# Reading the interface between a minibinder and Csm2

The target was the CRISPR system Cms protein Csm2 from Dialister: MYTQEELKEHIREKWTSELVTTTQIRKFLTAVNTVTEKVNAYKLEKTDDYDTLPVELQAQIKYLKVKLAYQIGRNRSKWGNPVEDFEKEARLMSLIDGIKSSTKEYEKFAHYIEALVAFHKFYGGKD

The starting binder was a three-helix design of 65 residues: QPISRRGRRLFEEALRAKKELRESNGIPATPEELGRLASSLVRIARRNGVDPEETLEVAIAFIFQ

Predicted starting complex, target first:
Amino acid sequence: MYTQEELKEHIREKWTSELVTTTQIRKFLTAVNTVTEKVNAYKLEKTDDYDTLPVELQAQIKYLKVKLAYQIGRNRSKWGNPVEDFEKEARLMSLIDGIKSSTKEYEKFAHYIEALVAFHKFYGGKD
Amino acid sequence: QPISRRGRRLFEEALRAKKELRESNGIPATPEELGRLASSLVRIARRNGVDPEETLEVAIAFIFQ
């Protein structure tokens, strides 16, 4: 458990560390956008209030972890792995697991991804 | 340079989105977990010329509200 001052010092220690770029995770981000479009289409076509996603979309959501793992693997070097560090900091694998079959949970995940991308783009994140 | 109003809003939204996602999964977002994301976001802001101390204070205020 961190106090405020311990957390500040932890963040200060790392703020010169190498940072992931959107290029390094672009295929993952594209895959998320594709799934989001399919979930939105599903929501428009369904006639019930059930929160459960179709099995096909559940599988595509689980496959996002495979897409992310691939990006982690291809960005490993002797100096480190900024994609892996970002995944751990944002907890993407764990959050994807938490979606399970839920439409609402997927939407919250997609919103989180959009918020990360928006912040990165606002601060010139084309790098 | 100081963090802009829009930059602050986007920073807080990213932290809020993570917090809400963890809480809906039944796993409370700890200060350590939110701080890890904040570390990434502070580094993005710093690389783009924004004062990292000011960005850090935004994160701490959100996390320990």

The site was mostly helical. Binder helix 1 ran along target Y112, A115, F119 and F122 and reached the area around R91 and L95. Helix 2 crossed the middle of the site, meeting target E89, L19 and Y123, while helix 3 lay against target L7, K8, I11 and W15.

All structures and outcomes described here were computed, and none was measured. Each design was built on and compared with the best one so far, called the reference.

## 1. I44V

Binder I44, in helix 2, sat among target L19, F119 and H120. With valine there, the design was predicted to bind far worse, and the reference stood. No reliable pose emerged. Valine is only one carbon shorter, so the position may depend on being filled closely.

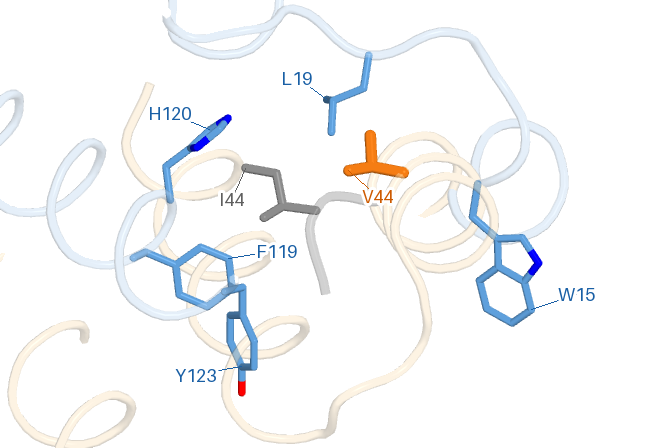
I44V laid onto the reference pose near target W15, L19, F119, H120 and Y123, with the old side chain gray, the new one orange and target residues blue. The close-ups each come from a single predicted structure, whose polar contacts are dashed; the text follows the consensus of the predictions, so the two can differ.

## 2. A14T and E33N

Binder A14 in helix 1 touched target A115, and E33 in helix 2 lay against target R91. Following the two substitutions, predicted binding was sharply reduced, and both were dropped. The binder could not be placed with confidence. Threonine may have crowded a close alanine contact, or asparagine may have cost a favorable charge near the arginine; the pair did not separate these possibilities.

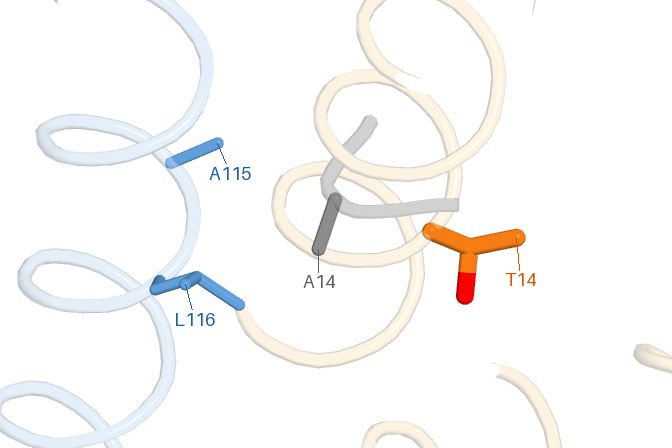
A14T laid onto the reference pose beside target A115 and L116.

## 3. I44Y

The binder isoleucine among target L19, F119 and H120 next became tyrosine. Modelled affinity fell far below that of the reference, which stayed in place. Again there was no dependable pose. With both a smaller and a larger residue disfavored, the likely requirement is something close to isoleucine's size and shape.

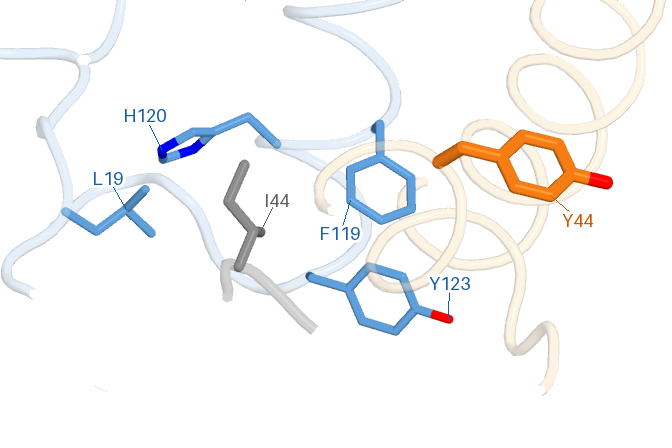
I44Y superimposed on the reference pose with target L19, F119, H120 and Y123.

## 4. K18L

Binder K18, in helix 1, hydrogen-bonded to the backbone of target E89 and leaned on R91 and Y112. The prediction for K18L was a gain, and this design became the reference. Leucine gave up the hydrogen bond and the R91 contact, kept target Y112 and reached L95. It may have helped by offering a nonpolar surface while thinning the positive charge where binder R22 and target R91 already sat close together.

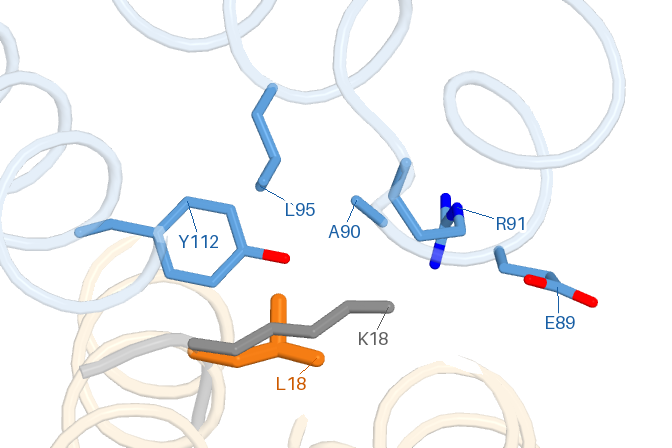
K18L with target E89, A90, R91, L95 and Y112.

## 5. E13M

Binder E13, in helix 1, only grazed target H111 and A115. The methionine variant was expected to bind about as well as the reference and was not kept. It brushed target A115 and A118, probably burying too little surface for its hydrophobicity to count.

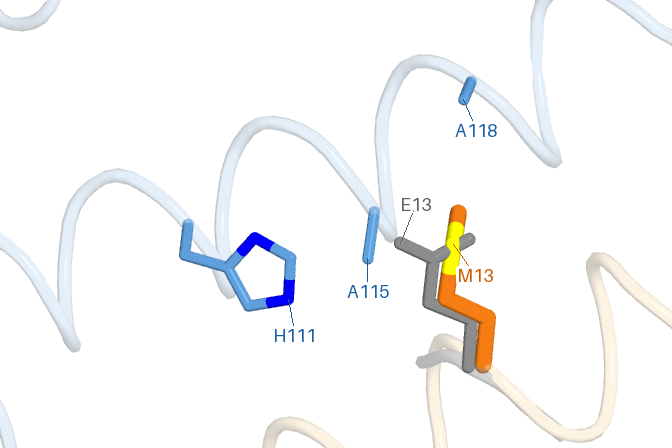
E13M beside target H111, A115 and A118.

## 6. F11L

Binder F11, in helix 1, rested against target F119. After the change to leucine, computed binding was enhanced, so the reference now carried K18L and F11L. Leucine still met target F119, while binder A14 lost its contact with target A115. A smaller aliphatic side chain may fit the ring more comfortably, but the contacts alone did not explain the gain.

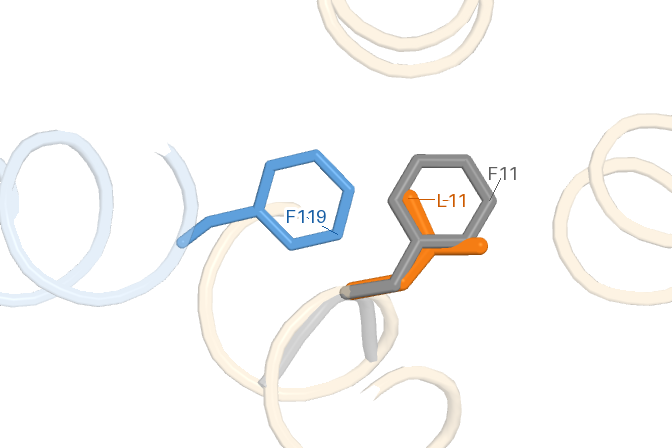
F11L next to target F119.

## 7. L10F

The neighboring binder residue, L10, nestled against target A118, F119 and F122. With phenylalanine in its place, predicted affinity dropped steeply, and leucine was retained. The ring reached the same target residues, so no missing partner accounted for the loss. Plausibly it was too bulky or rigid for that space.

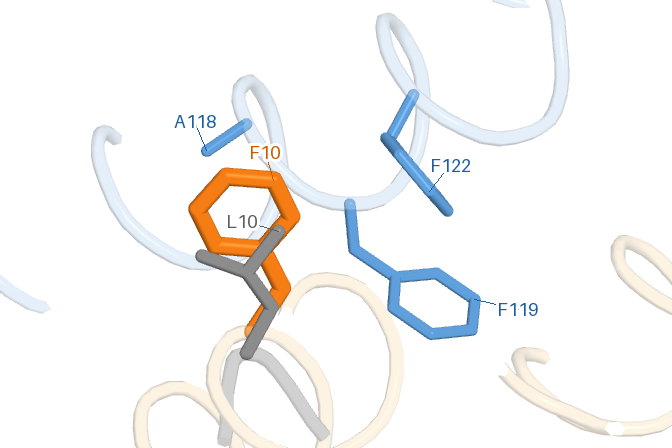
L10F among target A118, F119 and F122.

## 8. L11S and N48L

Binder L11 contacted target F119, and N48, at the end of helix 2, touched target Y123. The computed result for the pair was a large loss, and neither was carried forward. There was no trustworthy pose to inspect. Serine would strip away nonpolar surface at one position and leucine would remove a polar amide at the other, so either could have been responsible.

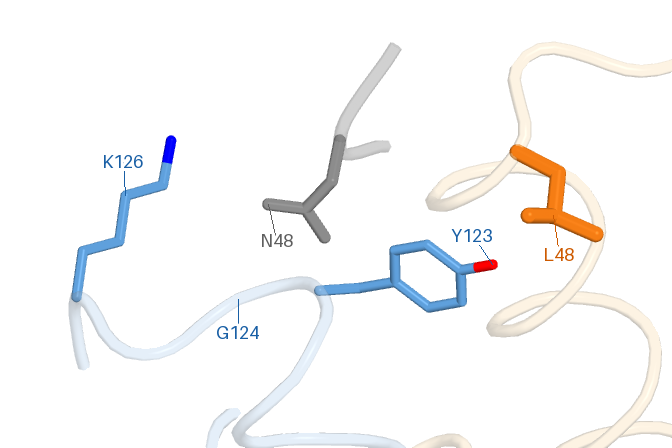
N48L laid onto the reference pose near target Y123, G124 and K126.

## 9. E32D

Binder E32, early in helix 2, lay against target Y2. Shortened to aspartate, it gave much the same predicted binding, and the reference was unchanged. Aspartate kept the contact and hydrogen-bonded to that tyrosine's backbone. Such a bond near the end of a chain may gain little over bonding to water.

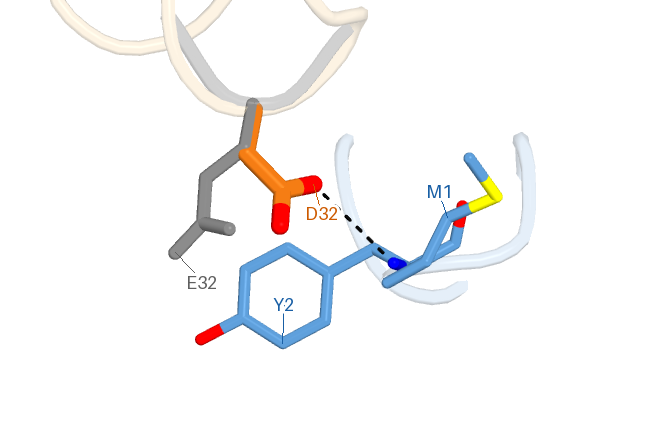
E32D beside target M1 and Y2.

## 10. I60E

Binder I60, in helix 3, spanned target Q4, L7 and K8. Following I60E, modelled binding was essentially unaltered, and isoleucine stayed. Glutamate held only target Q4, but contacts shifted elsewhere. Among other changes, binder L56 gained target L7 and binder F64 gained target Y2, while binder S39 lost target I11 and binder V42 lost target W15. This flank seemed able to resettle around a substitution.

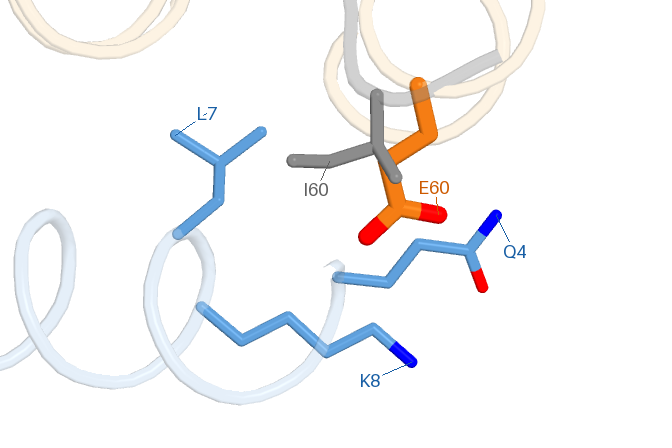
I60E with target Q4, L7 and K8.

## 11. L21E and S24E

In helix 1, binder L21 was tucked among target L95, K108, F109 and Y112, and binder S24 hydrogen-bonded to target E105 and K108. With glutamate at both positions, predicted affinity decreased, and the pair was set aside.

Binder E21 bonded to the backbone of target F109 but lost Y112, and binder E24 formed a salt bridge with target K108. Both carboxylates, however, sat near target E105. Repulsion and the loss of leucine's packing probably outweighed the new polar contacts, though neither substitution was tested alone.

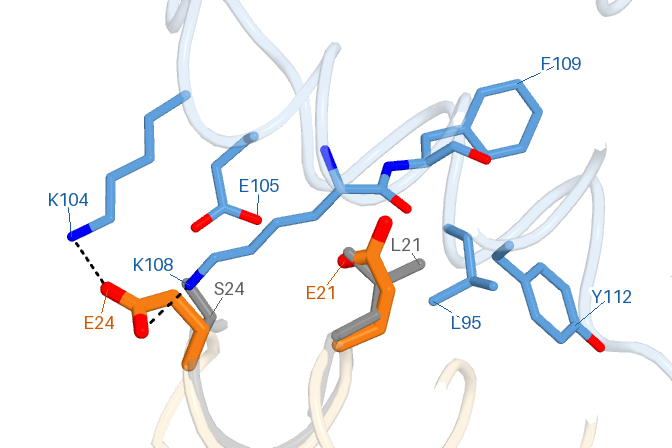
L21E and S24E with target L95, K104, E105, K108, F109 and Y112.

## 12. R22L and A61S

Binder R22, in helix 1, held its positive charge near target R91, whereas A61 in helix 3 had no persistent contact with the target. The pair came out as a predicted gain and joined K18L and F11L in the new reference.

Binder L22 now lay against target R91, and binder S61 still had no regular partner. Some contacts lapsed, including that between binder L18 and target L95. Trading charge repulsion for packing is the natural explanation, but a contribution from serine cannot be excluded.

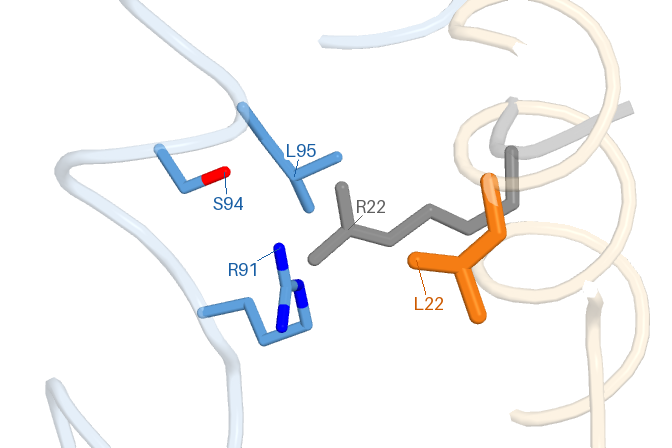
R22L near target R91, S94 and L95.

## 13. E32F and I63F

In this reference, binder E32 touched target Y2 and bonded to its backbone, while I63 in helix 3 met target L7. The double phenylalanine variant was predicted to bind less well and was discarded. Each ring kept its predecessor's partner, but the hydrogen bond disappeared and binder F64 lost target T3, despite added contacts along helix 2. The missing bond or the extra bulk could have been the cause.

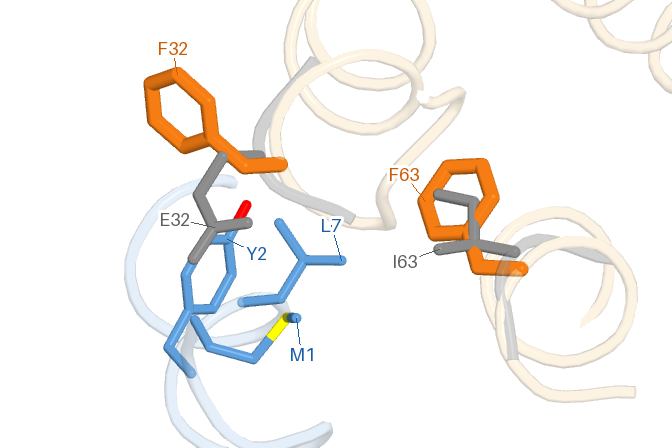
E32F and I63F with target M1, Y2 and L7.

## 14. I60L

Binder I60, still against target Q4, L7 and K8, was changed to leucine. Computed binding was left about where it had been, so the reference held. Leucine kept the same partners, although binder L56 lost target R12. Together with the glutamate result, this suggested a permissive position.

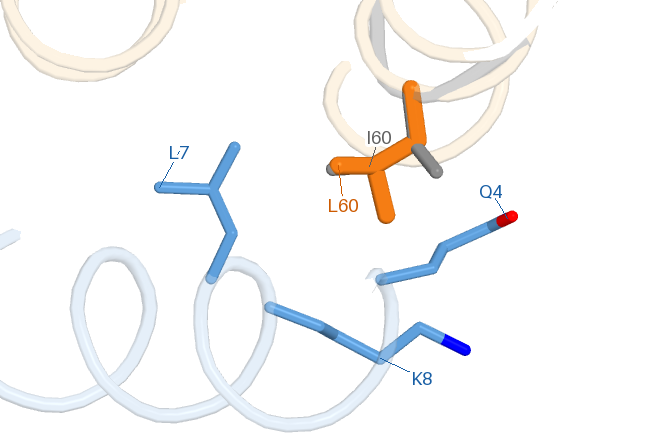
I60L beside target Q4, L7 and K8.

## 15. L18K and R46K

Binder L18 touched target Y112, and R46 in helix 2 lay across target W15 and T16. With lysine at both positions, predicted affinity roughly matched the reference, and neither was adopted.

Binder K18 kept target Y112 and recovered the backbone bond to E89, while binder K46 held only target W15. Lysine at position 18 may have been easier to accommodate now that binder R22 was gone. Alternatively, R46K or shifts in neighboring contacts may have offset a cost.

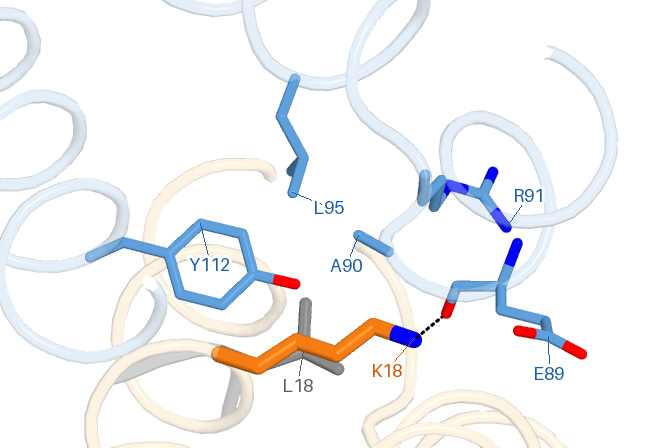
L18K with target E89, A90, R91, L95 and Y112.

## 16. E13H

Binder E13 made only a glancing contact with target A115. The prediction for histidine was no appreciable change, and glutamate remained. Histidine hydrogen-bonded to target H111 and lay against both H111 and A115. As with methionine, the position seemed to matter little, even with these fuller contacts.

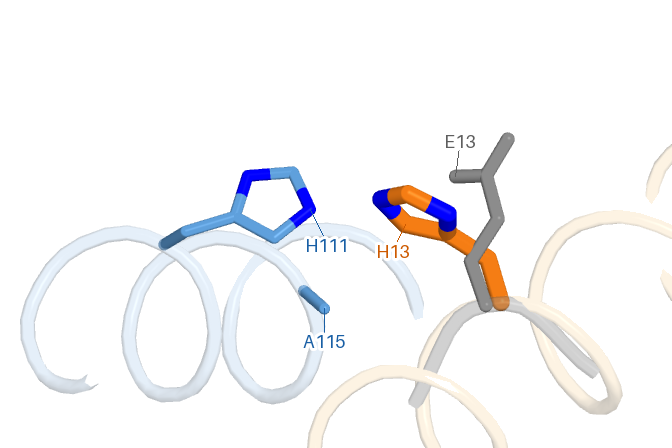
E13H next to target H111 and A115.

## The resulting binder and the target's preferences

The best was design 12, which carried F11L, K18L, R22L and A61S and was predicted to bind far better than the start, with a confidently modelled interface.

Its sequence was: QPISRRGRRLLEEALRALKELLESNGIPATPEELGRLASSLVRIARRNGVDPEETLEVAISFIFQ

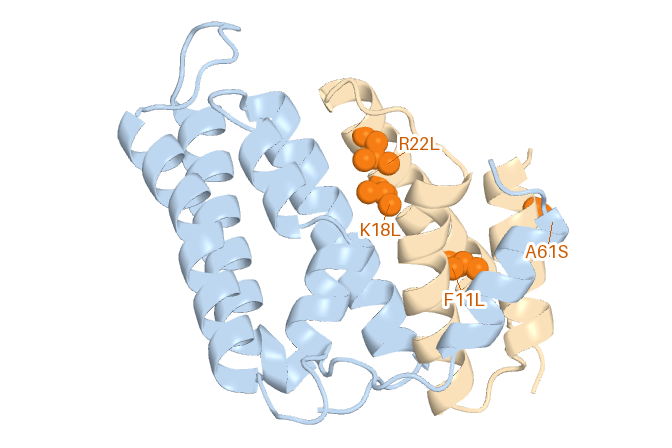
The whole final complex, with the target pale blue, the binder pale orange and the side chains that differ from the start as orange spheres.

The predictions favored closely fitted aliphatic side chains against the target's aromatic surface around F119: leucine at binder positions 10 and 11, and isoleucine at 44. They argued against aromatic rings at these positions and against shortening 44. Near target R91 and Y112, they favored less positive charge on the binder, with leucine at 18 and 22, although the evidence for 22 came from a pair and lysine at 18 was later tolerated in another.

Paired losses suggested, less firmly, keeping binder A14 small, L21 hydrophobic and N48 polar, and avoiding acids near target E105 or rings at binder 32 and 63. The final model also had salt bridges from binder E33, R43, E53 and E57 to target R91, E89, R12 and K8, respectively, none of them tested in isolation. Binder positions 13 and 60 accepted quite different side chains with little predicted effect, and an added hydrogen bond was not by itself enough to improve predicted binding.